Nanobody design against Clostridium ribose-5-phosphate isomerase

The target is ribose-5-phosphate isomerase from Clostridium, possibly a single domain of it.

Target sequence: MKQDALDDLLEFVLGINGMSLEDMVDFLRKKENLYMLILIMKDYHFLHDKRVKEILGEHNKNINSTLRKAEEKILINSSFREKYFRIDEKIKKII

Starting nanobody, numbered sequentially along the chain: QVQLQESGGGLVQPGGSLRLSCAASGTDISLSVMGWYRQAPGKERELVASITRRGFTYYAESVEGRFTISRDNVKNTLYLQMNSLKPEDTAMYYCRDLYSGSWGQGTQVTVSS

Co-folded model of the target and the binder:
Amino acid sequence: MKQDALDDLLEFVLGINGMSLEDMVDFLRKKENLYMLILIMKDYHFLHDKRVKEILGEHNKNINSTLRKAEEKILINSSFREKYFRIDEKIKKII
Amino acid sequence: QVQLQESGGGLVQPGGSLRLSCAASGTDISLSVMGWYRQAPGKERELVASITRRGFTYYAESVEGRFTISRDNVKNTLYLQMNSLKPEDTAMYYCRDLYSGSWGQGTQVTVSS
């Protein structure tokens, strides 16, 4: 079965958060989770993939302002930044 | 419909080992993302470990280095090998199919001297 890098990344996101696929909508209602996902998808060049757009749903309408807020949070909040880098380190071993 | 049946729990002394099993039916676990969770009395259910279709694993910090998630695709069974058990590992342990959202009914692990 062929599985591309985005499939692996999305499965990893489910796994590290211990959530089912159907939990994703509620997961993304929390801004920290939304910011984290958007930053990861941007950095790995998947933000415009159809599968990611389906996951983001209504959040696509404000994607540019959300991305700016997420980038600001990475600069200002050390706890959020450390979490991002720990996740990114693990992703690099996957894709 | 997905059904998950955990087994292998029990009473064990600190430093001991147990292997939990989760027999699955109604799904092929080799095609899903699977997880182990635990819930201690009075606490929220927490993720312990997960494994992706390609076999990439994640572990909670509290168990990393002591627990190993694995699966046997022939038996359609998920495992959690738990070594160097501590009293704080005492909990009801559940497996979950993260694609369907289905849970098992749990198996009790009690670590006590």

All structures and binding outcomes here are predicted from models of the complex, not measured.

Trial 1 makes V33R and Y99Q, and the modelled interaction gets much weaker. In the parent, V33 in CDR1 packs against target E11, while Y99 in CDR3 hydrogen bonds to E11 and packs against it and L14. The variant cannot be placed reliably; losing the ring and crowding position 33 may both contribute.

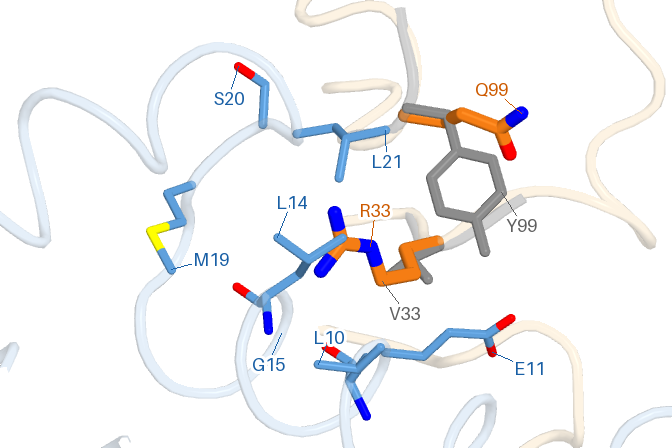
V33R and Y99Q overlaid on the parent's pose near target E11 and L14, with old side chains gray, new ones orange and target residues blue. Each close-up shows one of several predicted models, with close polar atoms joined by dashes; the discussion ignores those that don't recur across predictions.

Trial 2, Y58N with Y99W, is far inferior by the score. Y58 in CDR2 lies against target I16, and Y99 against E11 and L14. One aromatic becomes small and polar while the other grows, but with no dependable pose, the cause is unclear.

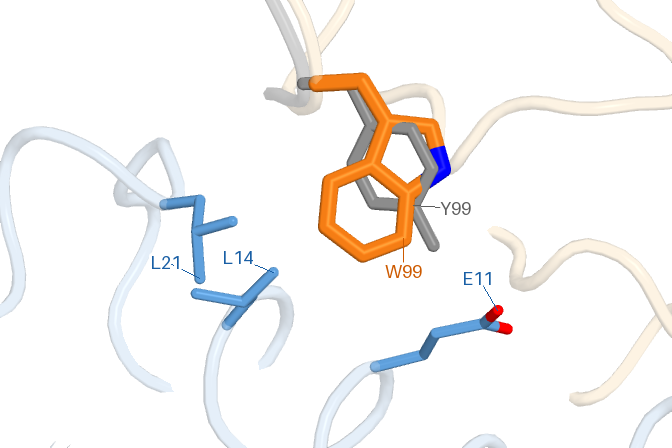
Y99W beside target E11, L14 and L21.

Trial 3 combines S32K with Y58N and is predicted to be deleterious. S32 in CDR1 has no stable contact to lose, whereas Y58 covers target I16. The binder's placement becomes uncertain, so contacts cannot explain the drop.

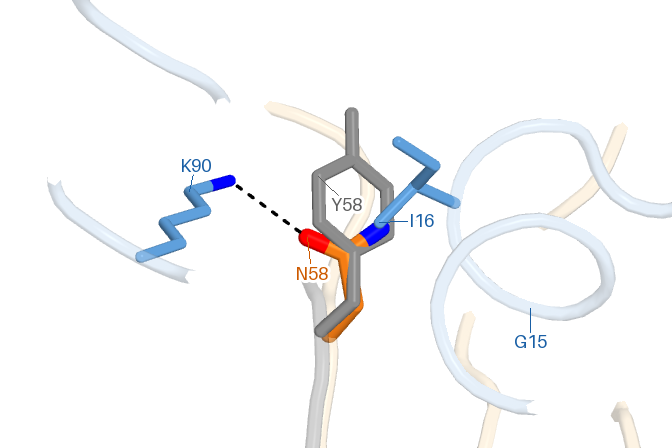
Y58N beside target G15, I16 and K90.

With R96Y and L98I, both in CDR3, trial 4 greatly weakens the modelled interaction. The parent's R96 forms a salt bridge with target D23. Its L98 packs against target L14, G18 and M19 and shares a backbone hydrogen bond with L21. No convincing pose emerges. Tyrosine cannot supply the charge, and isoleucine, branched next to the backbone, may fit poorly.

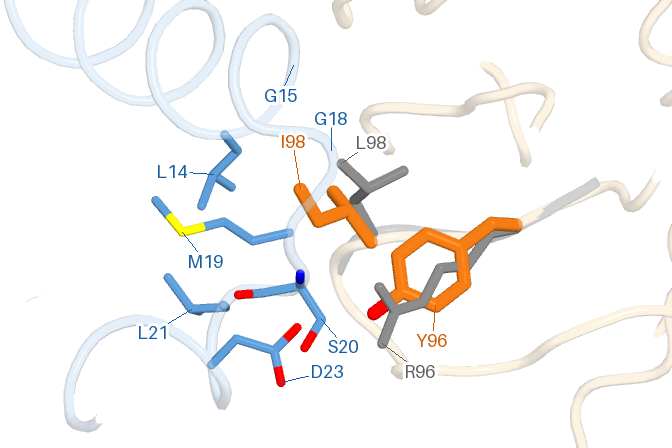
L98I and R96Y overlaid on the parent's pose near target L14, M19, L21 and D23.

Trial 5 introduces V33S and Y99N, a pair predicted to be strongly deleterious. Both original residues pack against target E11, and Y99 also covers L14. The model settles on no clear arrangement, perhaps because two small polar side chains leave this helix face uncovered.

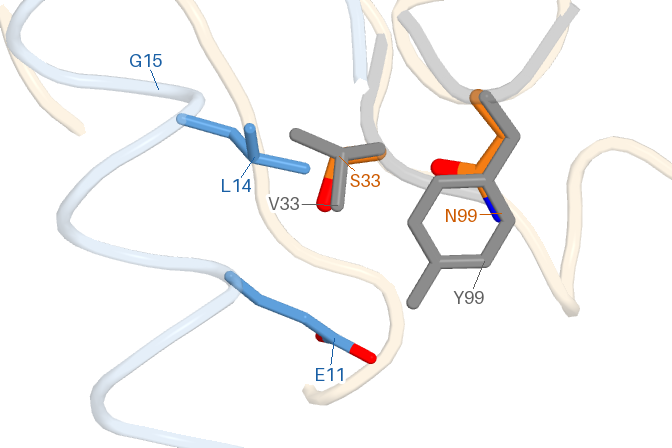
Y99N and V33S overlaid on the parent's pose near target E11, L14 and G15.

In trial 6, Y58R and G101L score far below the parent. Arginine replaces the ring lying on hydrophobic target I16, and leucine replaces a CDR3 glycine that only grazes target S20 and E22. The pose is unreliable; one possibility is that the loop needs glycine's flexibility.

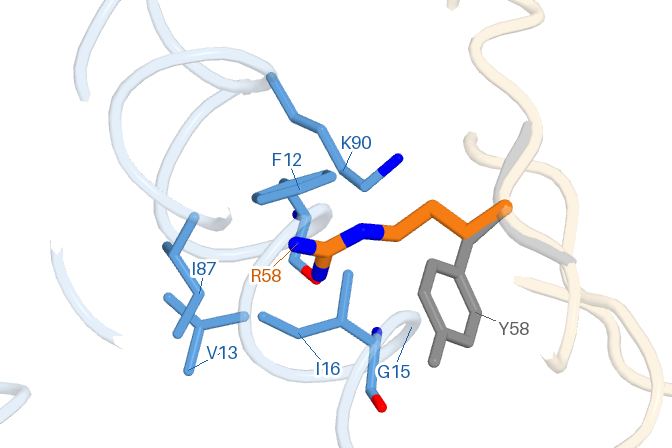
Y58R overlaid on the parent's pose near target F12, I16 and K90.

Trial 7 pairs V33T with G101N, and the modelled interaction again gets much weaker. Threonine keeps valine's shape but brings a hydroxyl to the contact with target E11, while asparagine restricts the backbone more than glycine. Without a trustworthy pose, their effects cannot be separated.

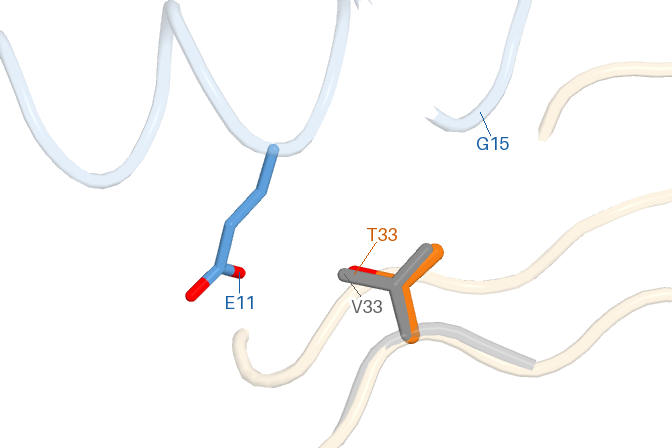
V33T overlaid on the parent's pose near target E11 and G15.

Trial 8 makes S50T and S100T and is predicted to be beneficial. In CDR2, T50 retains serine's packing on target G15 and the hydrogen bond to its backbone. In CDR3, T100 only brushes target E22, as serine does. Framework L47 loses contact with target I16. The contacts show no obvious source for the gain, though the added methyls may steady the binder. This variant becomes the parent.

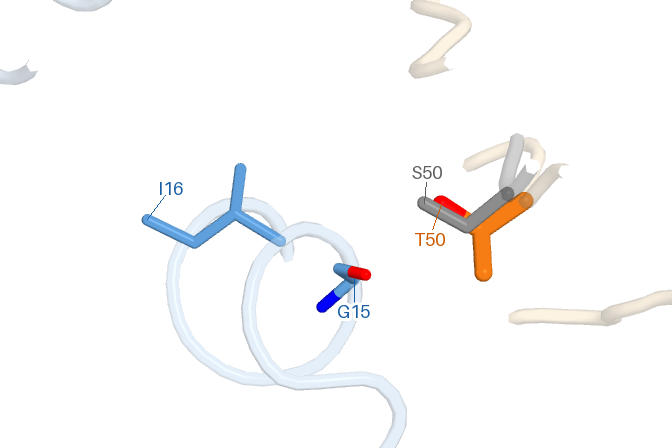
S50T beside target G15 and I16.

Trial 9, I29S with V33A, is predicted to be neutral, and the parent stays. Position 29 in CDR1 makes no lasting contact either way, and A33 still packs against target E11. Binder R53 loses packing on target Q3, and binder L98 on G18 and M19. A smaller nonpolar residue seems tolerable at 33.

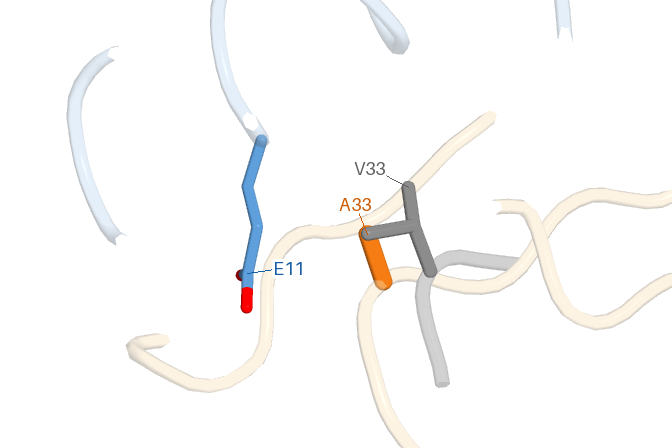
V33A beside target E11.

Trial 10 applies Y58N and Y99W to the current parent and is inferior by the score. N58 still touches target I16. W99 packs against target E11 and L14 and reaches L21, but lacks tyrosine's hydrogen bond to E11. Binder R53 trades a hydrogen bond with target Q3 for a salt bridge with D8. The gains apparently do not offset the losses here.

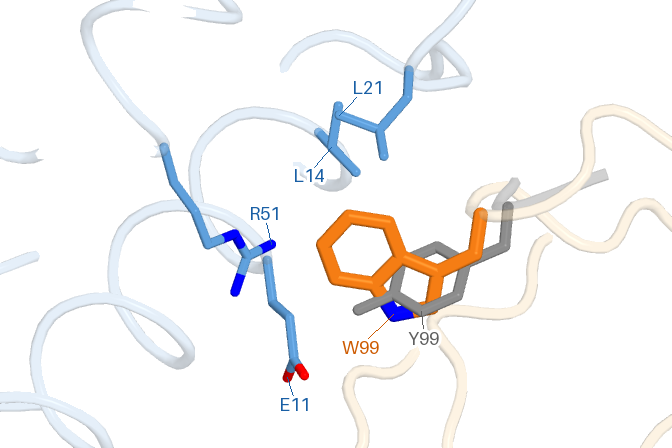
Y99W beside target E11, L14, L21 and R51.

For trial 11, T50K and Y99M, the modelled interaction gets far weaker. T50 sits directly on target G15, where a long lysine probably lacks room, and methionine removes the ring over target E11 and L14. No credible pose is available to test either explanation.

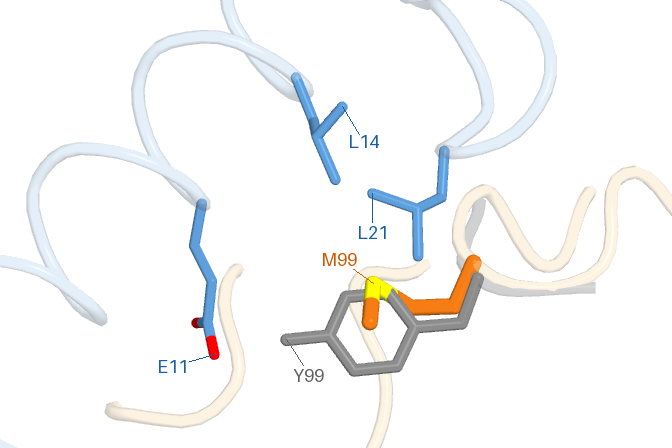
Y99M overlaid on the parent's pose near target E11, L14 and L21.

Trial 12 makes T50N and R54S in CDR2, with a strongly deleterious prediction. The parent's R54 packs against target Q3 and D8 and forms a salt bridge with D8, which serine cannot do. Asparagine may also disturb the hydrogen bond to target G15, although the variant's position is unresolved.

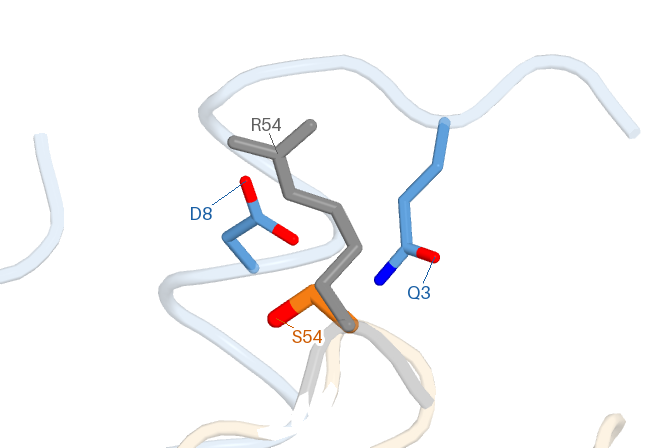
R54S overlaid on the parent's pose near target Q3 and D8.

Y58L and G101L, in trial 13, are far inferior by the score. Leucine could in principle suit target I16, and G101 hardly meets target S20, yet no firm pose results. Every variant replacing G101 fares badly, hinting at a structural role, though each carries another substitution.

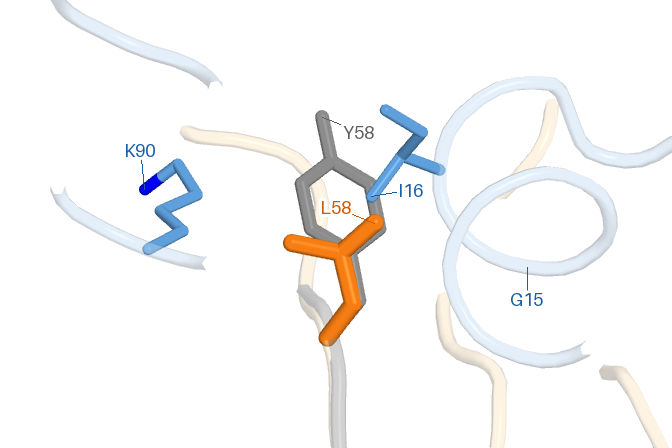
Y58L overlaid on the parent's pose near target G15, I16 and K90.

Trial 14 combines I29S with Y58N, and the modelled interaction gets stronger. S29 stays clear of the target, and N58 keeps the packing on target I16. Binder V33 gains target L14, while binder Y37, R53 and R54 lose packing on G18, E11 and Q3 respectively. These shifts do not clearly explain the gain. Since Y58N also appears in poorer variants, its effect may depend on its partners. Both substitutions enter the parent.

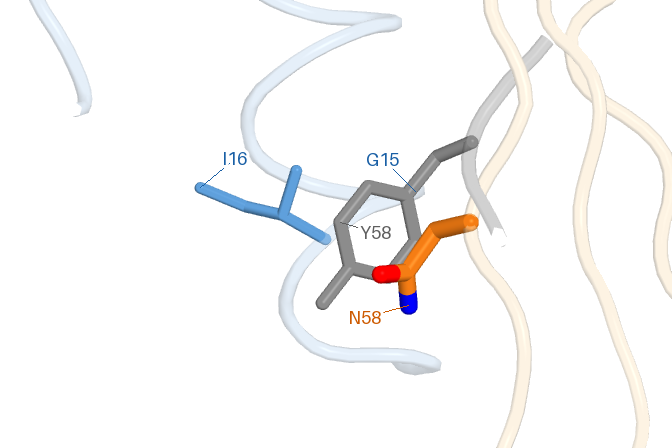
Y58N beside target G15 and I16.

Trial 15, S32N with T52I, is predicted to be deleterious. N32 loses serine's faint contact with target E11, while I52 in CDR2 keeps threonine's packing on E11 and adds F12. Binder R54 and F56 gain target I94 and I16, but binder L98 and Y99 lose L14 and L21. Extra packing by CDR2 may come at the expense of CDR3.

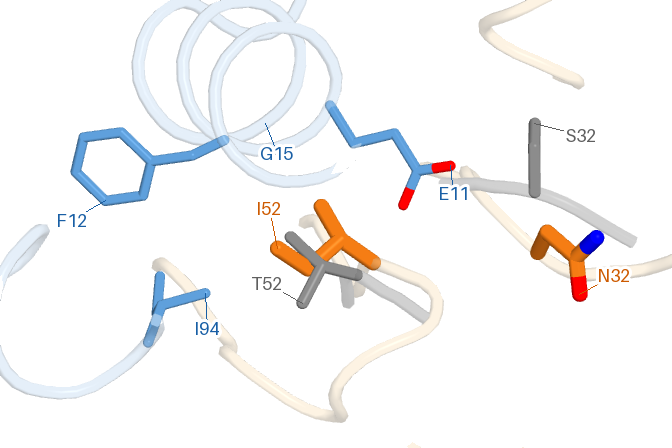
T52I and S32N near target E11, F12, G15 and I94.

Trial 16 makes S32K and Y99W and is superior by the score. K32 packs against target D7 and E11, an acidic patch that should suit lysine, where serine only skims E11. In this parent Y99 packs on just target L21, whereas W99 spreads across D7, L10, E11, L14 and L21. Binder V33 gains a backbone hydrogen bond to target E11, and binder N58 bonds to the backbone of G15. Binder R53 leaves target Q3 and forms a salt bridge with D8.

Both substitutions appear in earlier, poorer variants, so context seems to matter. Tryptophan may cost less now that tyrosine no longer hydrogen bonds to target E11. The pair is carried forward.

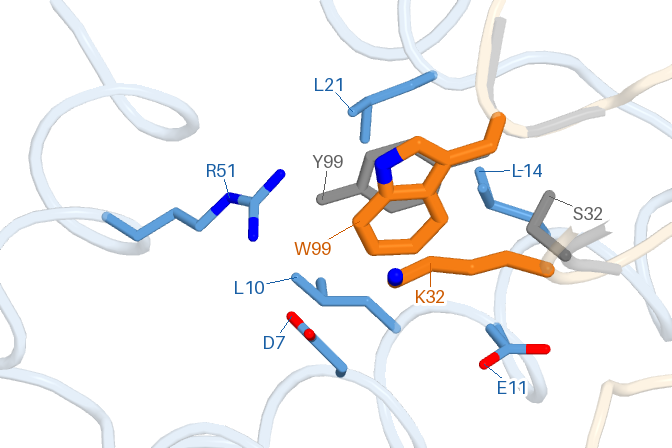
Y99W and S32K near target D7, L10, E11, L14 and L21.

In trial 17, F56M and L98V make the modelled interaction much weaker. M56 in CDR2 keeps phenylalanine's contacts with target F12 and I94 but loses K90. V98 holds only target L14, giving up G18, M19 and the backbone bond to L21. Binder N58 loses its bond to target G15, though Y37 regains packing on G18. As with L98I, branching near the backbone may suit this spot poorly, but neither substitution is tested alone.

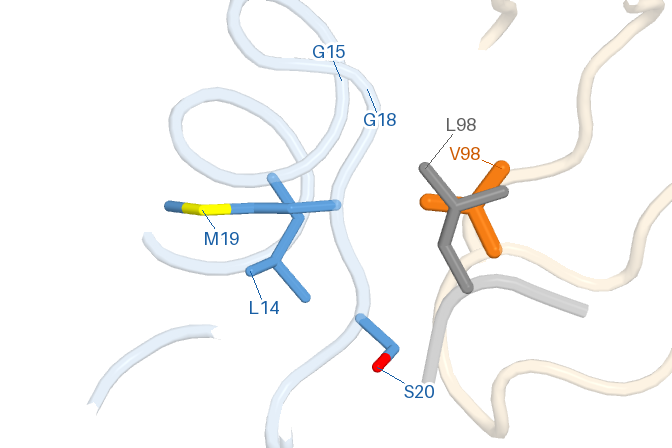
L98V beside target L14, G18 and M19.

Trial 18 introduces V33K and T50H and is predicted to be highly deleterious. V33 lies against target E11 and L14, and T50 against G15. The variant has no well-defined pose, plausibly because larger side chains push the binder off the helix.

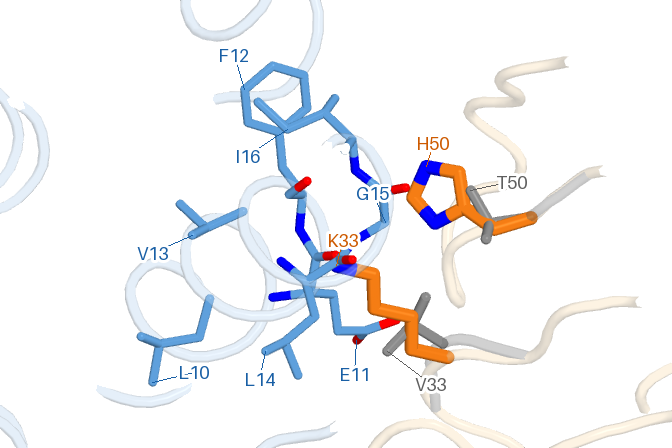
V33K and T50H overlaid on the parent's pose near target E11, L14 and G15.

Trial 19, T50A with W99E, is far inferior by the score, and the binder moves to a different pose. A50, lacking the hydroxyl that bonds to target G15, only grazes L75. E99 leaves tryptophan's site to pack on target F85 and form a salt bridge with K92, close to the like-charged D88. Repulsion from target D7 and E11 probably disfavors glutamate at the original site.

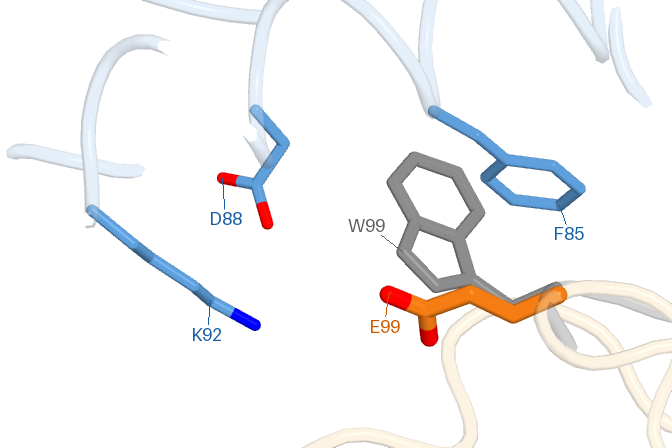
W99E near target F85, D88 and K92, with the parent overlaid on the new pose.

The best design comes from trial 16 and carries I29S, S32K, S50T, Y58N, Y99W and S100T. It is predicted to bind far better than the start, with a confidently modelled interface.

Final sequence: QVQLQESGGGLVQPGGSLRLSCAASGTDSSLKVMGWYRQAPGKERELVATITRRGFTNYAESVEGRFTISRDNVKNTLYLQMNSLKPEDTAMYYCRDLWTGSWGQGTQVTVSS

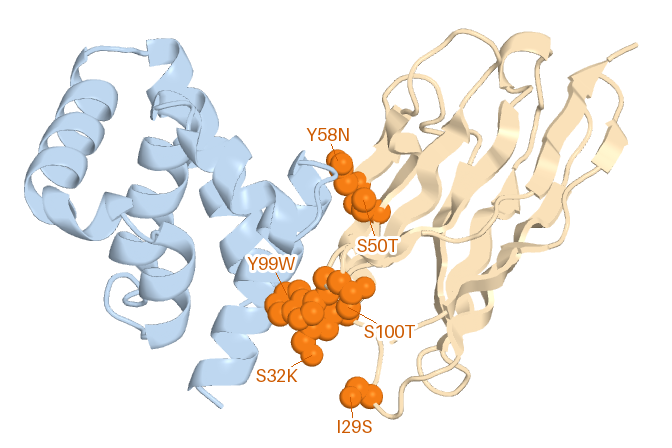
The final complex, with the target pale blue, the binder pale orange and side chains that differ from the start as orange spheres.

The predictions favor a binder that covers the target's helix from D7 to I16 and the loop after it. Positive side chains suit the acidic surface: binder R53 pairs with D8 and E11, R54 with D8 and R96 with D23, while K32 packs on D7 and E11. Nonpolar contact comes from leucine at 98 against target L14 and M19, phenylalanine at 56 against F12 and I94, and an aromatic at 99, with tryptophan covering L10, L14 and L21 in the final combination.

Close to the helix, the models prefer a small nonpolar residue at binder position 33 and a small hydroxyl-bearing one at 50. Binder T50 and N58 hydrogen bond to the backbone of target G15, and framework Y37 to that of G18. The predictions disfavor bulk at 33 or 50, a nonaromatic residue at 99, valine or isoleucine at 98, and replacing R54, R96 or G101. Because every trial changes two residues, these preferences are inferences from combinations.